The target is an M1 family aminopeptidase from Micrococcaceae, possibly a single domain of the enzyme. Its binding site is mostly helical and mixes nonpolar side chains with acidic ones. The binder is a nanobody.

Target sequence: MWLNEGWATYVEWLWAEHQGKATVAKQFTETVAELDGKNLWALDISNPGRDNLFAEQVYRRGAATLHALRARIGDAAFFAGAAEWLDRYANSSATTGDFEAVMEEASGQQLDAFFNDWLRKGDRPAMP

Starting nanobody: QVQLVESGGGLVQAGGSLRLSCAASGRTRSILLMGWFRQAPGKERESVAAISLSGSRTHYADSVKGRFTISRDNSKNTVYLQMNSLKPEDTAVYYCAALVLDLNDPFLLYEYWGQGTQVTVSS

Structure prediction before any mutation:
Amino acid sequence: MWLNEGWATYVEWLWAEHQGKATVAKQFTETVAELDGKNLWALDISNPGRDNLFAEQVYRRGAATLHALRARIGDAAFFAGAAEWLDRYANSSATTGDFEAVMEEASGQQLDAFFNDWLRKGDRPAMP
Amino acid sequence: QVQLVESGGGLVQAGGSLRLSCAASGRTRSILLMGWFRQAPGKERESVAAISLSGSRTHYADSVKGRFTISRDNSKNTVYLQMNSLKPEDTAVYYCAALVLDLNDPFLLYEYWGQGTQVTVSS
Repeated sequence: MWLNEGWATYVEWLWAEHQGKATVAKQFTETVAELDGKNLWALDISNPGRDNLFAEQVYRRGAATLHALRARIGDAAFFAGAAEWLDRYANSSATTGDFEAVMEEASGQQLDAFFNDWLRKGDRPAMP
Repeated sequence: QVQLVESGGGLVQAGGSLRLSCAASGRTRSILLMGWFRQAPGKERESVAAISLSGSRTHYADSVKGRFTISRDNSKNTVYLQMNSLKPEDTAVYYCAALVLDLNDPFLLYEYWGQGTQVTVSS
């Protein structure tokens, strides 16, 4: 599932940056370059199937999606929505749609097109 | 706030094993990631291993890969470090750390640290 593994990957990026190592921006840029070079934007990562030849790239694309969302809605809304989602995840299973709803509520924005572009559409999304 | 308490350190011969535990308490739902760090006398503190909130992702320093295993129990409040094939260079104070999301502060992310547990590996 892109969401759980994307978050795990993004938290690793956040930790590295907090430790004064590679920045989140650098990890994002390198991930985008890999996806471009491997032509992996076509994959629908919201439902990638059981046999996942590119599992690590799916995870990193998930992390890149979260970073692009953070850039789109701003830190305050992003981390407020993250805290709500983490609380809900600890008590129940969360779907991609649940996450989208939490982030729309936190930001006051419609994010349907954003998530479609970054997770499902199959074209390179607009970069933040 | 989050409090972290380490246990399981001690003296062991080279080639032996130890299991460290880190019990987290307080606002544990805000923990994004937990990990182990170590500091030998006269050296800088270094990362050893980390585990995500769900337990699905782990990371290891190259120096411990294949020998150390980080895990999390079903309660999600305790993280373990299984240390096998210990070497004298593994001698250090081992610290548990957590990256925590705190919405009440403008920086939003905090590291919390335990007080450390001594591991000594004799040759």

All structures and binding effects here are computed, not measured. Numbering is sequential along each chain and follows no antibody scheme. Each step alters the template, meaning the best design so far.

## Step 1: Position 99

The first swap is L to F at position 99, in CDR3, where leucine rests against the target's W15 and H18. The predicted effect is a tighter hold on the target. Phenylalanine keeps both neighbours and reaches target L14, while binder E111 gains a hydrogen bond to target W15. The larger ring probably fills this patch more completely. F99 joins the template.

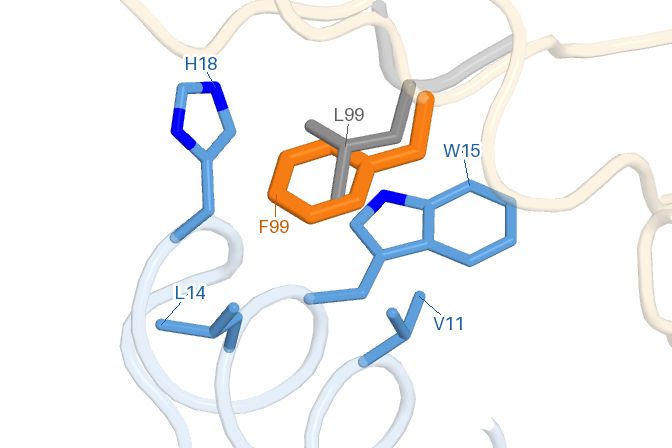
L to F at position 99, with the old side chain gray, the new one orange, and target V11, L14, W15 and H18 blue. Throughout, dashed lines are the polar contacts of just the one model drawn; some don't hold up in repeat predictions, and the text doesn't count them.

## Step 2: Position 57

In CDR2, R57 forms salt bridges with target E5 and E12, hydrogen-bonds to T9 and touches A8. According to the model, R to Q at position 57 likely diminishes binding greatly. No reliable bound arrangement emerges. Glutamine is shorter and neutral, so it presumably cannot pair with the glutamates as arginine does. R57 stays.

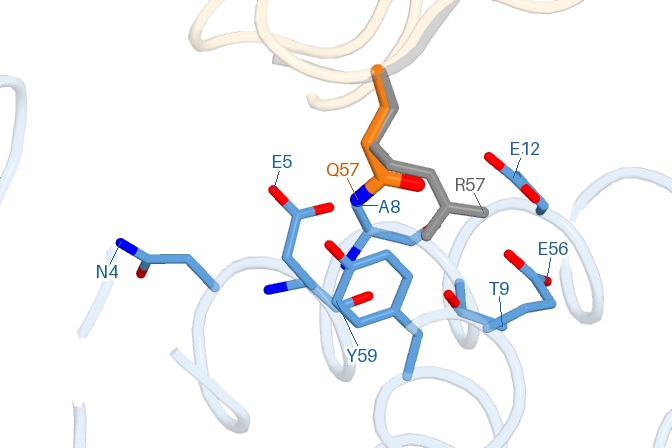
R to Q at position 57, overlaid on the earlier pose near target E5, A8, T9 and E12.

## Step 3: Position 110

Y110, in CDR3, only grazes the target's H18. With Y to R at position 110, the binder is predicted to hold the target far less firmly. The variant cannot be placed with confidence, and so slight an original contact does not explain the loss. Tyrosine may support the loop's own shape. The template keeps it.

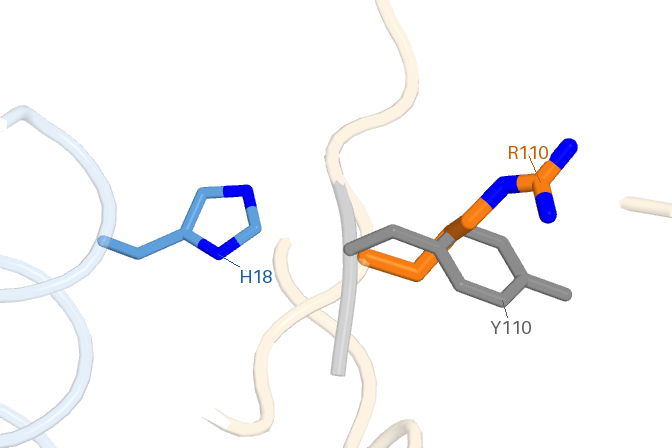
Y to R at position 110, overlaid on the earlier pose beside target H18.

## Step 4: Position 109

L109, also in CDR3, lies against target F79. With L to T at position 109, computed binding comes out much weaker than for the template. How the variant would sit is uncertain, but a smaller, more polar side chain plausibly covers the aromatic ring poorly. L109 is retained.

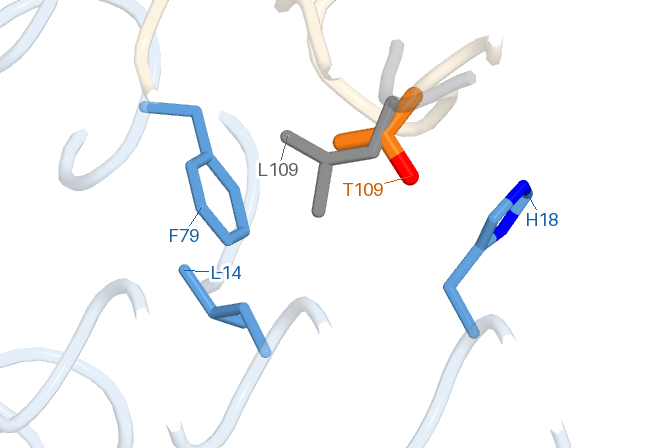
L to T at position 109, with target L14, H18 and F79.

## Step 5: Position 52

The swap S to I at position 52 replaces a CDR2 serine that just brushes target A8. Predicted binding goes up relative to the template. Isoleucine sits against target A8, V11 and E12, suggesting that it fills space the serine leaves open. Some contacts elsewhere come and go, and binder R57 gains a hydrogen bond to the backbone of target E5. I52 is carried forward.

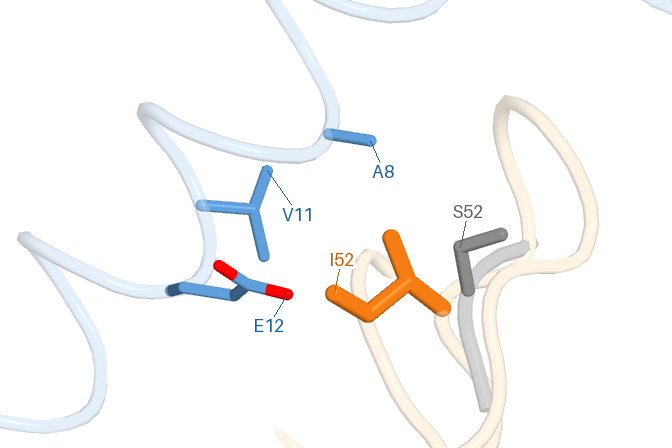
S to I at position 52, with target A8, V11 and E12.

## Step 6: Position 57

The swap is R to L at position 57, where arginine bonds with target E5, T9 and E12 and touches A8. The modelled hold is far looser, and no dependable complex is found. Leucine offers nonpolar surface, but its side chain makes neither salt bridges nor hydrogen bonds, which probably matter most in this acidic patch. The template is unchanged.

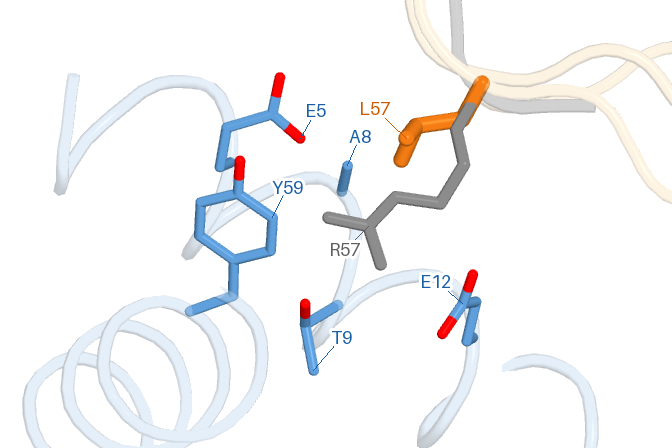
R to L at position 57, overlaid on the earlier pose near target E5, A8, T9 and E12.

## Step 7: Position 107

F107, in CDR3, makes glancing contact with target D75 and F79. The model suggests that F to I at position 107 has little or no effect on binding. Isoleucine finds no lasting partner, though binder L103 and L108 pick up contacts with target A80 and F79, respectively. Position 107 appears peripheral, and F107 stays.

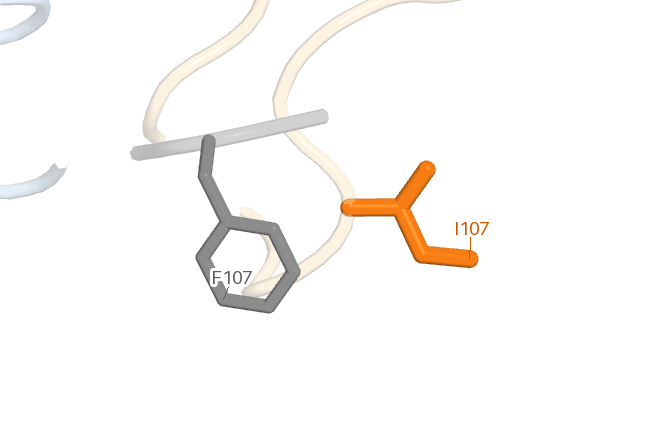
F to I at position 107, with the old binder overlaid on the new pose.

## Step 8: Position 54

S54, in CDR2, skims the target's N4, W7, A8 and W85. With S to P at position 54, the binder is expected to hold the target about as firmly as before. Proline meets target L86, but its compact ring may bury too little surface to matter. The swap is not adopted.

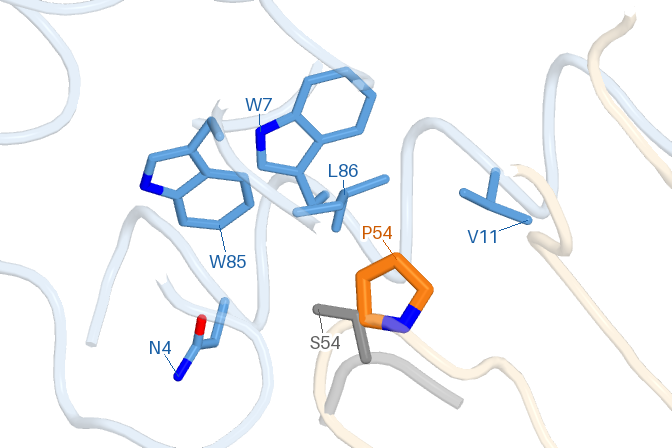
S to P at position 54, with target N4, W7, W85 and L86.

## Step 9: Position 54

The same serine, loosely bordered by target N4, W7, A8 and W85, is replaced again. With S to I at position 54, predicted binding comes out stronger than for the template. Isoleucine touches target L86, as proline does, but also settles against N4 and W7. Its longer nonpolar reach is the likely advantage. I54 enters the template.

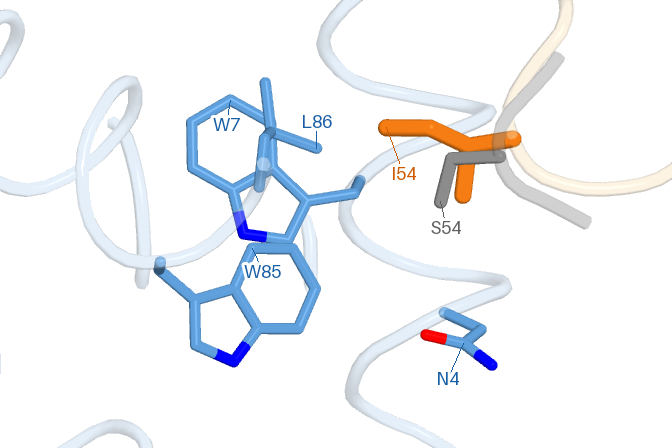
S to I at position 54, with target N4, W7, W85 and L86.

## Step 10: Position 109

The swap L to E at position 109 replaces a leucine that now contacts target L14 and F79. Computed binding goes down relative to the template. Glutamate loses both contacts and only brushes target H18. Together with the threonine result, this suggests a need for a nonpolar side chain, although the contacts do not explain why threonine fares worse. L109 stays.

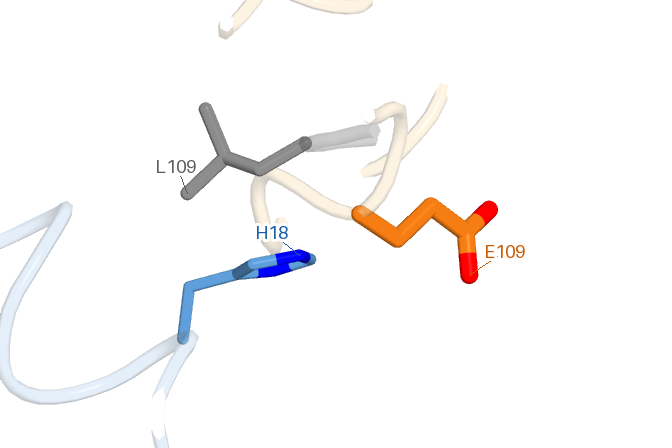
L to E at position 109 near target H18, with the old binder overlaid on the new pose.

## Step 11: Positions 57 and 103

Two swaps come together: R to H at position 57 and L to F at position 103. Arginine engages target E5, A8, T9 and E12, while the CDR3 leucine covers target F79, A80 and A83. The predicted effect is a looser hold.

Histidine hydrogen-bonds to target E5 and E12, but the salt bridges and the bond to T9 are gone. Phenylalanine retains only target A83. Either loss could contribute, and neither swap is tested alone. Both are dropped.

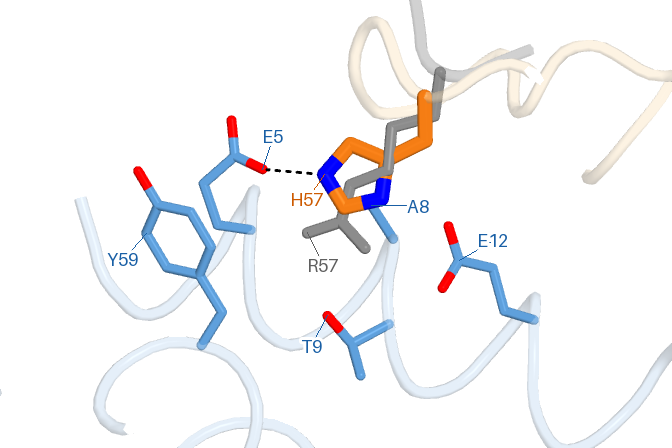
R to H at position 57, with target E5, A8, T9 and E12.

## Step 12: Position 99

Binder F99 spans the target's L14, W15 and H18. By the model's account, F to L at position 99 likely diminishes binding. The restored leucine keeps target W15 and H18 but falls short of L14. This mirrors step 1 and supports the inference that the ring's extra reach matters. F99 remains.

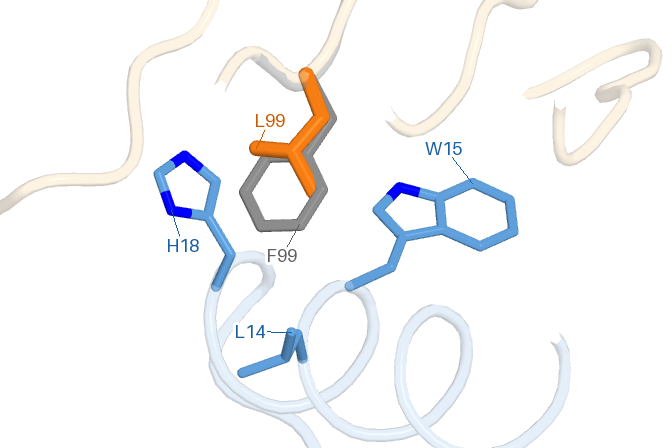
F to L at position 99, with target L14, W15 and H18.

## Step 13: Position 30

S30, in CDR1, has no consistent contact with the target. With S to R at position 30, the binder is predicted to hold the target more firmly. The new arginine lies against target A83 and forms a salt bridge with D87, while binder R29 loses its own bridge to that aspartate. Because the bridge changes hands, the gain may come from better geometry or the added contact with A83. R30 is kept.

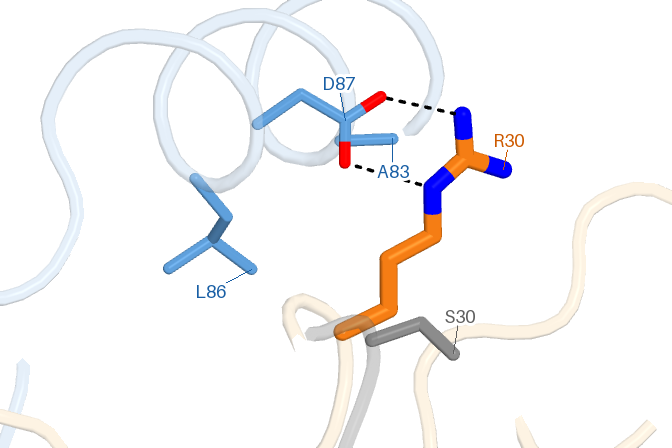
S to R at position 30, with target A83, L86 and D87.

## Step 14: Positions 101 and 111

This step pairs L to I at position 101 with E to L at position 111, both in CDR3. L101 contacts target F79, A82 and A83, while E111 lies along target W15 and H18 and hydrogen-bonds to the histidine. Modelled binding comes out stronger than for the template.

Both new residues keep the same neighbours, although the hydrogen bond disappears and binder L103 loses touch with target A83. Leucine may suit the aromatic surface better than a charged glutamate, or isoleucine may fit more snugly, but their effects cannot be separated. Both are carried forward.

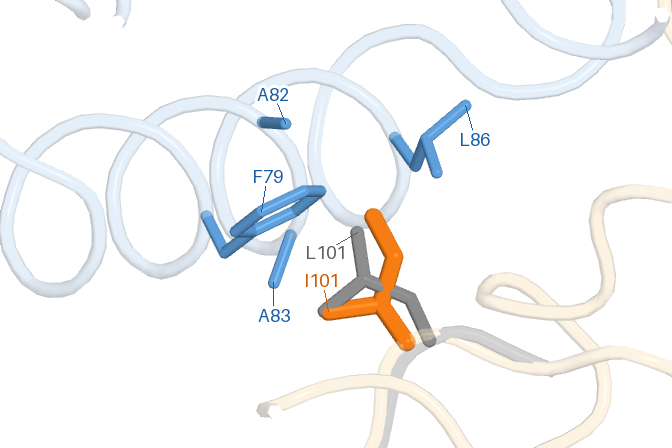
L to I at position 101, with target F79, A82, A83 and L86.

## Step 15: Position 54

The swap I to L at position 54 replaces an isoleucine resting against target N4 and W7. Predicted binding is about level with the template. Leucine keeps target W7 and trades N4 for W85, suggesting that either branching pattern serves if it reaches W7. I54 stays.

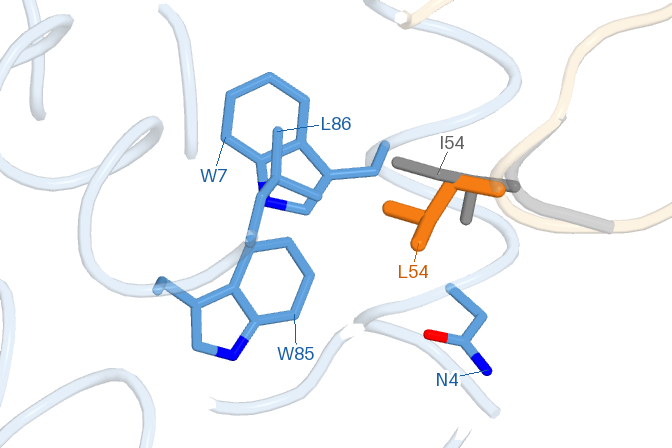
I to L at position 54, with target N4, W7, W85 and L86.

## What the target wants

The best design is the template left by step 14, carrying R30, I52, I54, F99, I101 and L111. It is predicted to bind far better than the starting nanobody, and its interface is modelled with confidence.

Final sequence: QVQLVESGGGLVQAGGSLRLSCAASGRTRRILLMGWFRQAPGKERESVAAIILIGSRTHYADSVKGRFTISRDNSKNTVYLQMNSLKPEDTAVYYCAAFVIDLNDPFLLYLYWGQGTQVTVSS

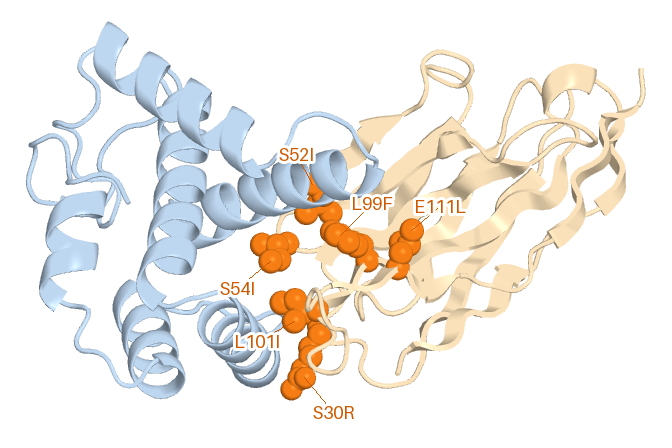
The final complex, with the target pale blue, the binder pale orange and the side chains that differ from the start as orange spheres.

The predictions favor arginine opposite the target's acidic residues: at binder position 57 for E5 and E12, and at position 30 for D87. Elsewhere they mostly favor nonpolar side chains with enough reach. In CDR2, that means isoleucine at 52 against target A8 and V11, and isoleucine or leucine at 54 against target W7. In CDR3, it means phenylalanine at 99 across target L14, W15 and H18, and leucine at 109 against target F79. Aliphatic residues at binder positions 101, 103 and 111 extend this surface, though they are tested only in paired swaps.

The predictions argue against replacing binder R57 with glutamine or leucine, putting a polar or acidic residue at 109, or shrinking F99 to leucine. They also strongly disfavor arginine in place of Y110, so a residue with little target contact is not necessarily free to change.